# Shaping a nanobody against the RCK domain of MG323

The target is the RCK C-terminal domain of the uncharacterized Mycoplasma genitalium protein MG323: HGLENEIINLGNEIIFIRSAVNNKAFFNKRLEEINFRQNTDANIISIMRSNKTVVFPLGPNTEIQPGDIITAVCQQKSLNKYLNYINP

The starting binder is a nanobody (VHH) of 123 residues: QVQLVESGGGLVQAGGSLRLSCAASESTFIILLMGWFRQAPGPEREFVATIVTNDGGTYYRNSVKGRFTISRDNAKNTVYLQMNNMKPEDTAVYYCAAFALNLAPPDKLAVYWGQGTQVTVSS

Co-folded model of the target and the binder:
Amino acid sequence: HGLENEIINLGNEIIFIRSAVNNKAFFNKRLEEINFRQNTDANIISIMRSNKTVVFPLGPNTEIQPGDIITAVCQQKSLNKYLNYINP
Amino acid sequence: QVQLVESGGGLVQAGGSLRLSCAASESTFIILLMGWFRQAPGPEREFVATIVTNDGGTYYRNSVKGRFTISRDNAKNTVYLQMNNMKPEDTAVYYCAAFALNLAPPDKLAVYWGQGTQVTVSS
Repeated sequence: HGLENEIINLGNEIIFIRSAVNNKAFFNKRLEEINFRQNTDANIISIMRSNKTVVFPLGPNTEIQPGDIITAVCQQKSLNKYLNYINP
Repeated sequence: QVQLVESGGGLVQAGGSLRLSCAASESTFIILLMGWFRQAPGPEREFVATIVTNDGGTYYRNSVKGRFTISRDNAKNTVYLQMNNMKPEDTAVYYCAAFALNLAPPDKLAVYWGQGTQVTVSS
């Protein structure tokens, strides 16, 4: 709850999602360990730390940390898979 | 502010090709993704293709897959849309879009649009 997901749907096919990360299994894990794209078909395109520092560009060694807000992009068909993965 | 400048539109016969380009002319924002949308006569602006800045990942509308290719110039904030084997239903005003994050404060995602370029496919 709160500001977990801010969704922008353009052209009825492309979705931008800004999400708080609540899946504790991701904390302090590298993006390559999480296999986010493989599990969701969504791309994480930036991370904002709790101190409002933006992490960009992202790499496989970039870690998810408690308090992170991610921005992701996906096709509309992948939205539920993304939501279930980031906040089960 | 992100300013987007499109070029490359025009008239083409069915089966022909056009290449659109879009240059972003501002560096105070992080541009996360760029893409193309189009509007035919009617109310809806439809998605065509996008490319993610970070890793070059692409998304395409199903009806253009295999015919259109989006690409990005790594040295500049410029994207291209190569449109091959064009059909009359591709006729539309094509808009470049940039999805960007303001650097200060970096708490809002913003969408910026170009002015549009007309593409007309005659049969």

The site consists mostly of β-strands and their adjoining loops. Target residues L10, I14, F16, I45 and V73 form a hydrophobic surface that extends toward V54 and F56, with polar residues such as E13, R18, R37, N43 and S46 nearby. The nanobody meets it with all three CDR loops and part of its framework. Numbering is sequential along each chain and follows no antibody scheme.

All structures and binding outcomes here are computational estimates, and none has been measured. Each variant is made from, and compared with, the current lead, meaning the best design so far.

## The CDR2 side of the interface

Binder Y59, in CDR2, rests against target I14, V73, C74 and Q75 and hydrogen bonds to the V73 backbone. What is the verdict on Y59→F?

Favorable: predicted binding is stronger, and the variant becomes the current lead. The ring keeps its packing partners, gives up the hydrogen bond and adds target R37, which also bonds to the backbone of binder T58. The hydroxyl may cost more to bury here than its bond repays.

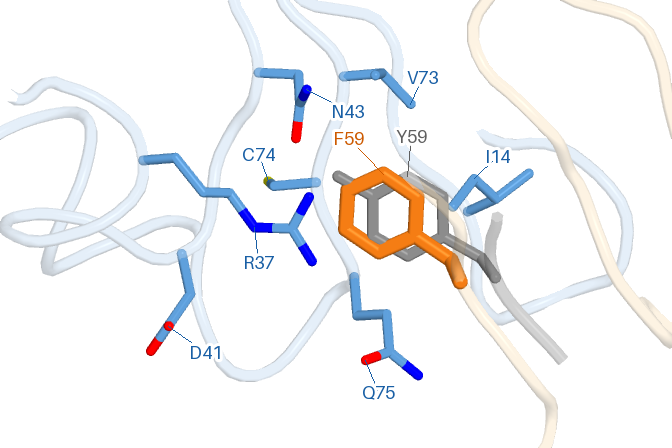
Y59→F near target I14, R37, V73 and Q75, with the old side chain gray, the new one orange and target residues blue. In every panel, a dashed line is a polar contact in that particular model; the text follows the consensus of the predictions, so the two can differ.

Binder T53, also in CDR2, only grazes target F56. Would passing over T53→E mean missing a better binder?

No, predicted binding declines. The glutamate lies more fully against F56, while binder F99 loses contact with target I45. An aromatic neighbor probably offers little compensation for drawing a carboxylate out of water.

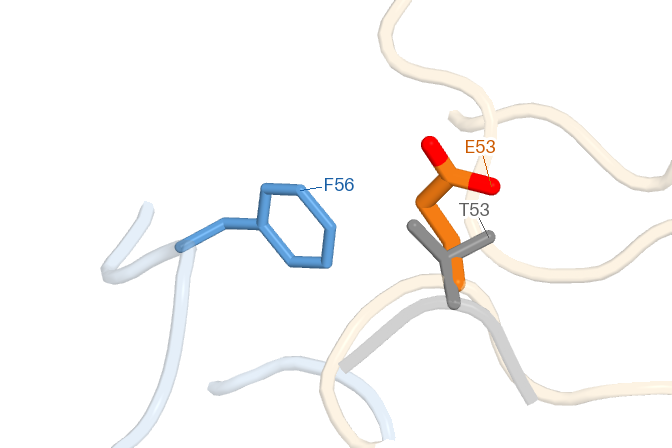
T53→E beside target F56.

Binder D55, in CDR2, hydrogen bonds to target N43. Would one expect D55→T to bind less well than the current lead?

Yes, much weaker binding is expected. Threonine finds no lasting partner, and neighboring binder N54 trades its hold on target L58 for contact with F56 and P57. The aspartate's bond seems to help position this stretch of loop.

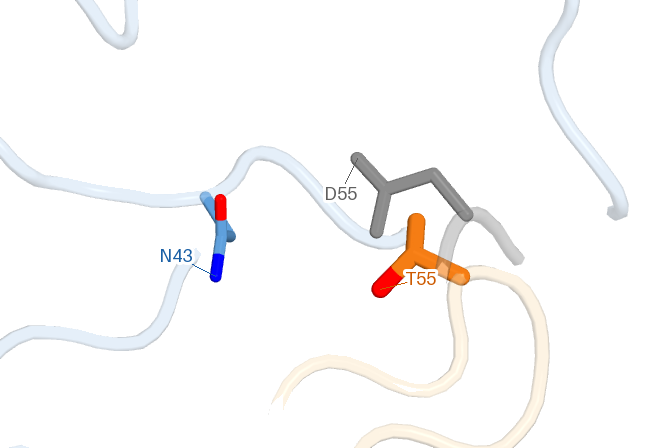
D55→T beside target N43.

## Across the target's strands

Binder L32, in CDR1, lies against target I45, S46 and F56. Is L32→E predicted to strengthen or weaken binding?

It is predicted to weaken it. Glutamate retains I45 and F56 and hydrogen bonds to S46, but other contacts shift: binder L33 leaves target F16, and binder Y60 loses its backbone bond to target Q75. The new bond probably fails to offset placing a negative charge among hydrophobic side chains.

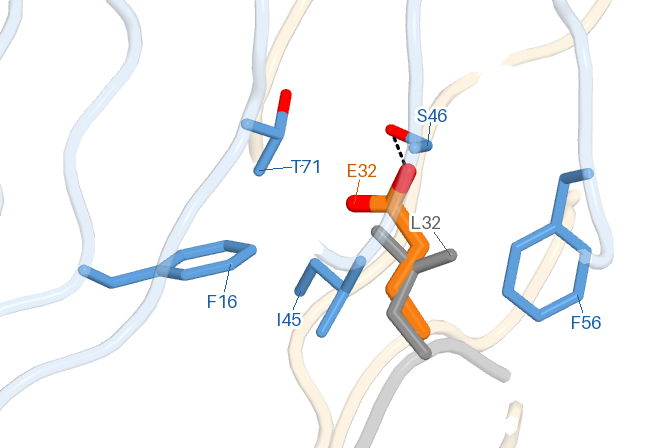
L32→E among target F16, I45, S46, F56 and T71.

Binder L109, in CDR3, leans on target R18. Is L109→V likely to harm binding?

Yes, it is predicted to be harmful. Valine only brushes target T71, and nearby binder D107 loses contact with target M48. The shorter side chain may lack the reach to support this part of CDR3.

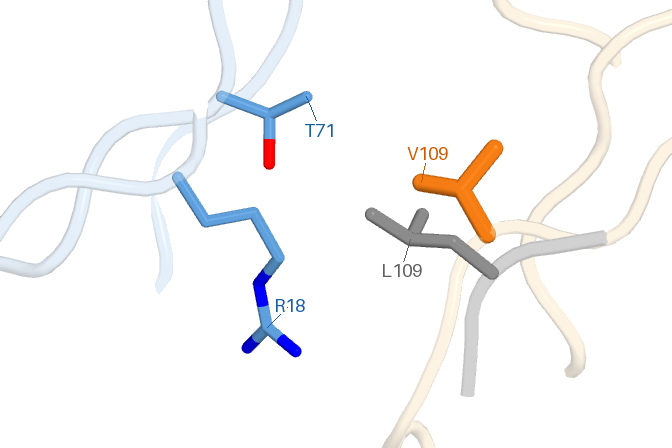
L109→V near target R18 and T71.

Binder V52, in CDR2, nestles against target N43 and I45. Before V52→G goes on an order sheet, does it hurt binding?

Yes, modelled binding suffers. Glycine makes no consistent target contact, and the backbone bond from binder Y60 to target Q75 disappears. Removing the side chain likely leaves a gap and makes the loop more flexible.

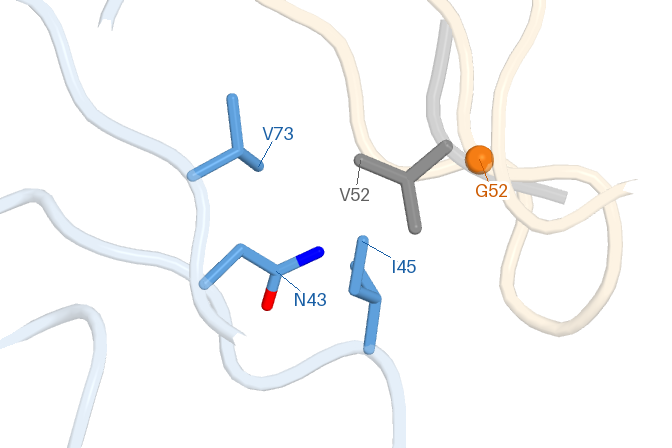
V52→G near target N43, I45 and V73.

Back in CDR1, the current lead still has L32 against target I45, S46 and F56. What is the verdict on L32→K?

Favorable: computed binding is stronger, so K32 joins F59 in the current lead. Lysine gives up S46 and F56 but stays against I45 and hydrogen bonds to its backbone. Elsewhere, binder N62 gains a bond to target K77. Lysine plausibly fits because its hydrocarbon stem supplies packing while its amine can donate to a backbone carbonyl, which neither leucine nor glutamate can do with its side chain.

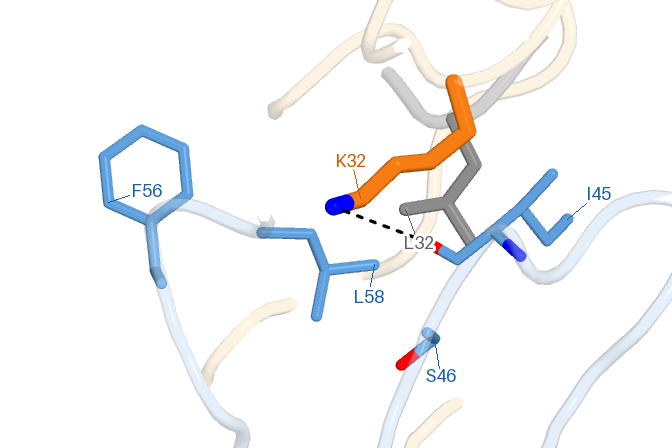
L32→K among target I45, S46, F56 and L58.

## Around target N43 and S46

Binder F59 now touches target I14, R37, N43, V73, C74 and Q75. Would leaving out the reversal F59→Y mean missing a better binder?

No, predicted binding falls sharply. Tyrosine hydrogen bonds to the backbones of target D41, N43 and V73 and to the N43 side chain, but it loses R37, and binder N62 lets go of target K77. The contacts do not readily explain so large a drop. Still, phenylalanine is favored with either leucine or lysine at binder position 32, a reminder that extra hydrogen bonds in a model need not be a net gain.

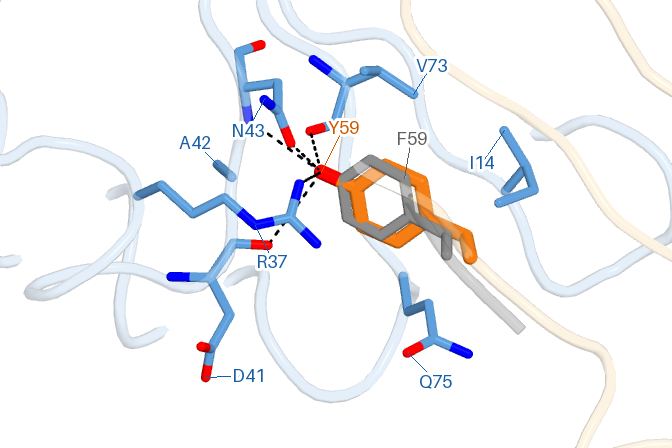
F59→Y among target I14, R37, D41, N43, V73 and Q75.

Binder D55 still hydrogen bonds to target N43. Would one anticipate weaker binding from D55→N?

Yes, weaker binding is predicted. Asparagine has nearly the same shape, yet it makes only glancing contact with N43, and binder F59 loses that residue too. Together with the threonine result, this suggests that the charged carboxylate is the better partner for the target's amide.

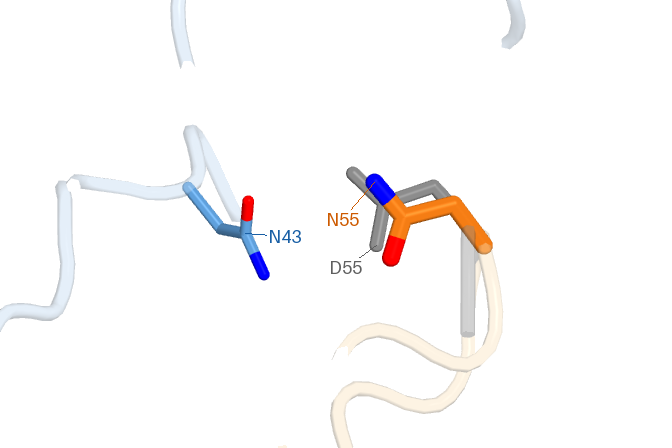
D55→N beside target N43.

Binder V52 remains seated on target N43 and I45. Should V52→S strengthen or weaken binding?

It is predicted to weaken it greatly. Serine scarcely reaches I45, and binder K32 loses its bond to that residue's backbone. As with glycine, lost hydrophobic packing is a likely cause, and here the disturbance appears to spread to CDR1.

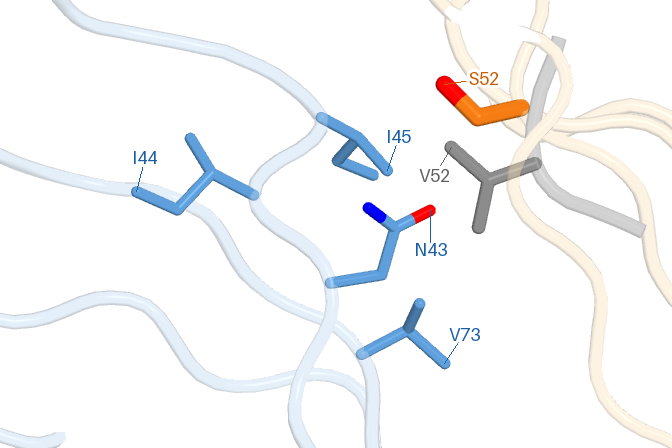
V52→S near target N43, I44, I45 and V73.

Binder L101, in CDR3, has only faint contact with target R18, I45 and S46. Is L101→Y likely to be harmful?

Yes, the prediction is for weaker binding. Tyrosine settles against S46 and hydrogen bonds to both it and target T71, with no losses elsewhere, so the contacts leave the result unexplained. The cost of fitting a larger ring and stripping water from polar groups is one possibility.

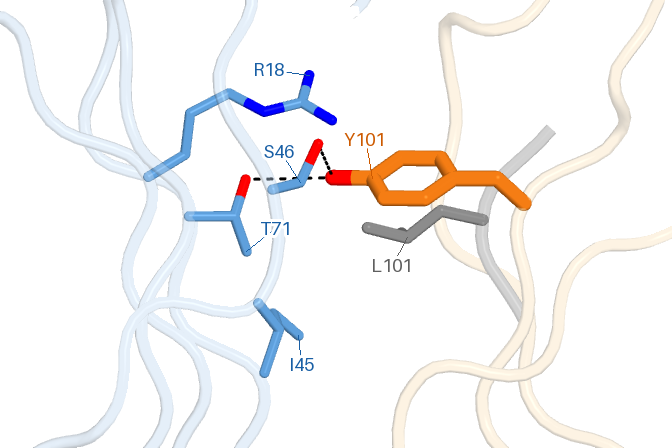
L101→Y among target R18, I45, S46 and T71.

Binder G57, in CDR2, lies just within reach of target R37 and N43. Before anyone orders G57→H, does it hurt binding?

Yes, predicted binding suffers badly. Histidine presses against both residues, but binder F59 loses both, and binder T58 loses its backbone bond to R37. The added ring seems to displace more useful contacts that glycine leaves room for.

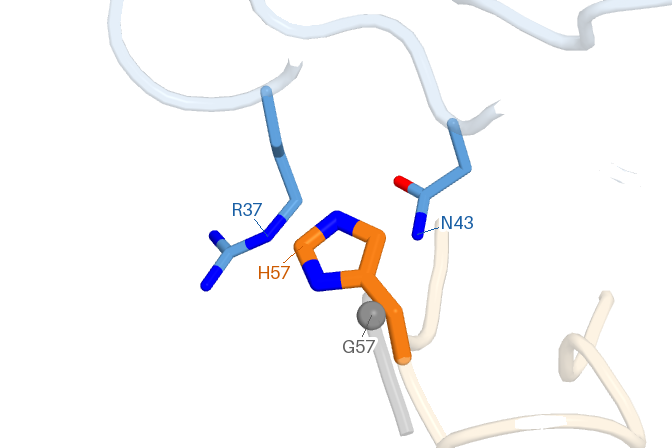
G57→H beside target R37 and N43.

## The hydrophobic patch and its rim

Binder D107, in CDR3, bonds through its backbone to target R18, hydrogen bonds to target S46 and touches target V54. What is the verdict on D107→E?

Indifferent: predicted binding hardly changes, and the current lead keeps D107. Glutamate forms a salt bridge with R18 and retains S46 and V54, while binder P105 gains contact with target M48, K52 and V54. These gains may be offset by the longer side chain's flexibility, or by binder F59 losing target N43.

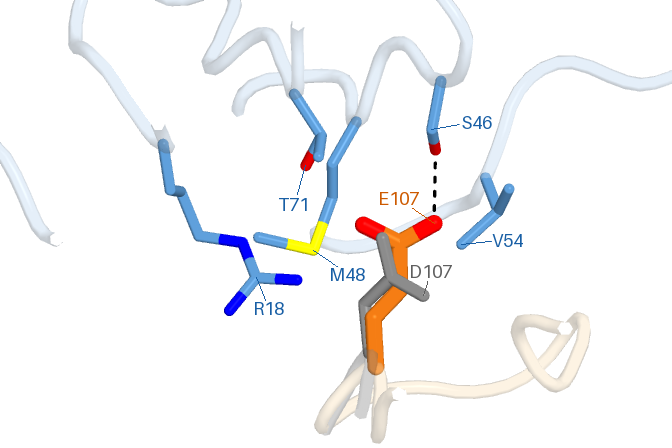
D107→E among target R18, S46, M48 and V54.

Binder F99, in CDR3, covers target L10 and F16. Would dropping F99→D from the panel mean missing a better binder?

No, computed binding is far worse. The variant cannot be placed on the target with confidence, so its contacts are unknown. A charge facing leucine and phenylalanine would probably be costly to bury.

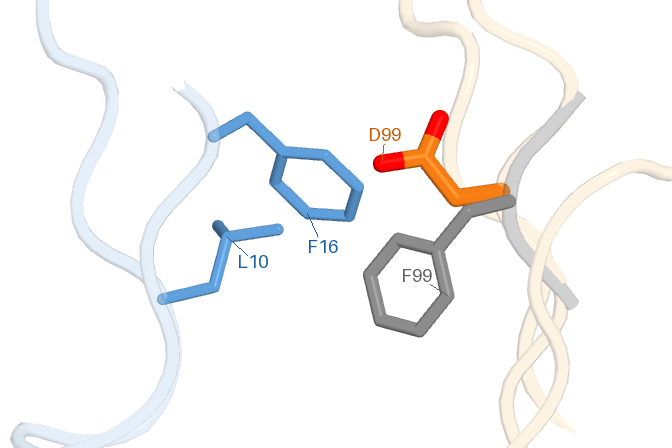
F99→D near target L10 and F16, with the variant laid onto the earlier design's pose.

Binder N54, in CDR2, hydrogen bonds to the backbone of target I44 and touches target L58. Would one expect N54→D to bind less well than the current lead?

Yes, weaker binding is expected. Aspartate loses the bond and merely skims target I45 and L58. Asparagine's amide can donate a hydrogen bond to a backbone carbonyl, whereas a carboxylate cannot, which likely accounts for the difference.

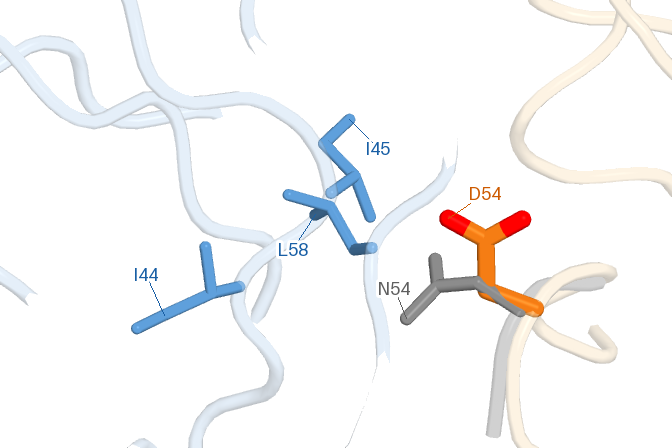
N54→D near target I44, I45 and L58.

With binder V52 against target N43 and I45, is V52→F predicted to strengthen or weaken binding?

It is predicted to weaken it by a wide margin. The ring keeps both partners and reaches target V73, and binder D55 gains a salt bridge with target R37. However, binder T58 and F59 both lose R37, and F59 also loses N43. Since glycine and serine fare poorly too, the position appears to need a hydrophobic group of about valine's size.

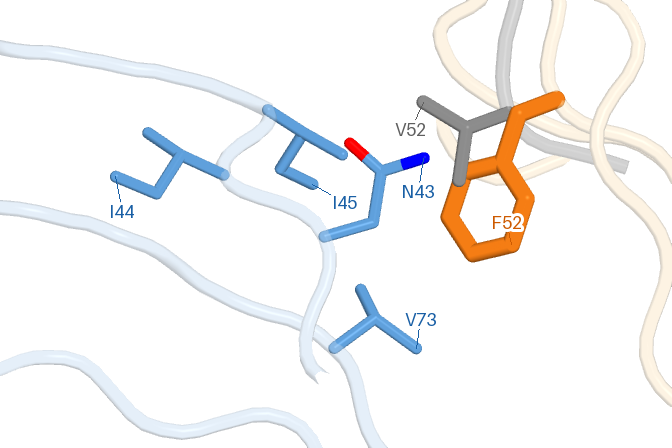
V52→F near target N43, I44, I45 and V73.

The current lead still places F99 against target L10 and F16. Is F99→V likely to harm binding?

No, it is predicted to help, and V99 joins K32 and F59 in the current lead. Valine keeps only F16, binder L109 leaves that same residue, and binder R61 loses its salt bridge with target E13. These losses do not explain the gain. A compact side chain may seat CDR3 more comfortably while preserving the nonpolar character that aspartate lacks.

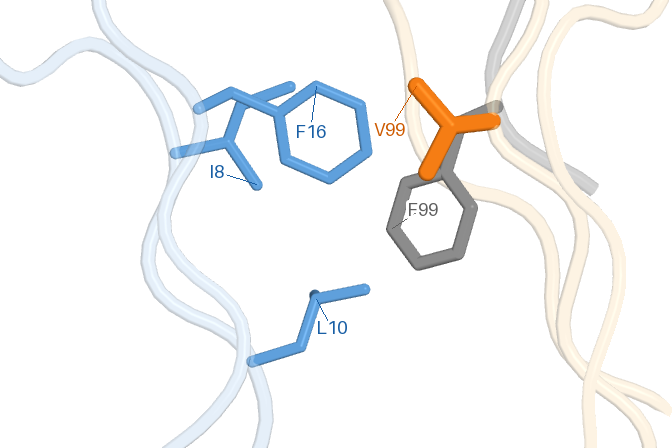
F99→V near target I8, L10 and F16.

Binder K32 lies along target I45 and bonds to its backbone. Before K32→Y is ordered, does it hurt binding?

Yes, modelled binding suffers greatly, and K32 stays. Tyrosine spreads over target F16, I45, S46, F56 and T71 and hydrogen bonds to S46. Yet the bond to the I45 backbone is gone, as is the one from binder N54 to the backbone of target I44. The bulky ring probably unsettles both loops' grip on this strand.

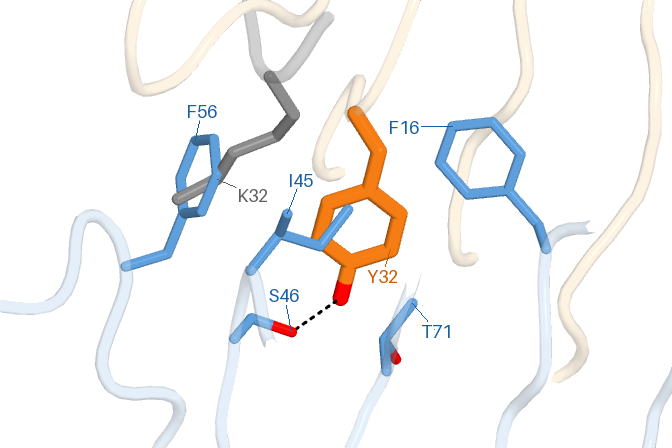
K32→Y among target F16, I45, S46, F56 and T71.

## The interface as a whole

The best design carries L32→K + Y59→F + F99→V: QVQLVESGGGLVQAGGSLRLSCAASESTFIIKLMGWFRQAPGPEREFVATIVTNDGGTFYRNSVKGRFTISRDNAKNTVYLQMNNMKPEDTAVYYCAAVALNLAPPDKLAVYWGQGTQVTVSS

Its predicted binding is far better than that of the starting nanobody, and its interface is modelled with confidence.

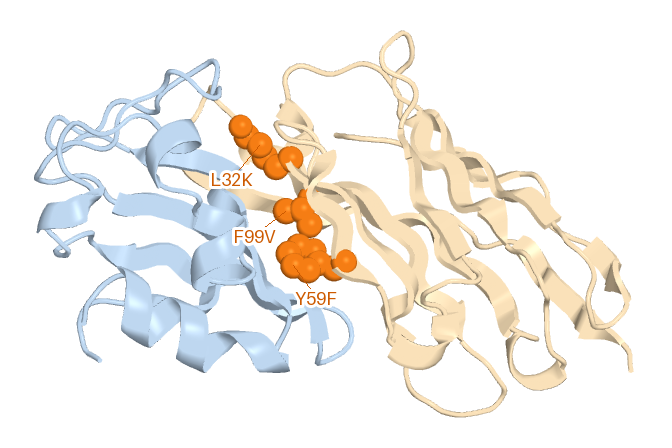
The final complex, with the target pale blue, the binder pale orange and the side chains of L32→K + Y59→F + F99→V as orange spheres.

What does this target want from a binder?

The predictions favor well-sized nonpolar side chains over the strands: phenylalanine at binder position 59 against target I14 and V73, valine at 52 against target N43 and I45, and valine at 99 against target F16. Binder L33, F37, F47 and V111 add to this surface in the model, though no variant tests them.

Along the target strand from N43 to I45, the predictions favor closely matched polar groups. Binder K32 and N54 offer donors to the target backbone, and binder D55 offers a carboxylate to N43. They also favor keeping binder G57, which seems to leave room for its neighbors, and the leucines at 101 and 109, while position 107 accepts either acidic residue.

The changes to avoid, on these predictions, are acidic residues at binder positions 32, 53, 54 and 99, tyrosine at 59, aromatic rings at 32, 52, 57 and 101, and smaller side chains at 52 and 109. Added contacts alone are a poor guide, because several substitutions touch more of the target while their neighbors lose hold of it.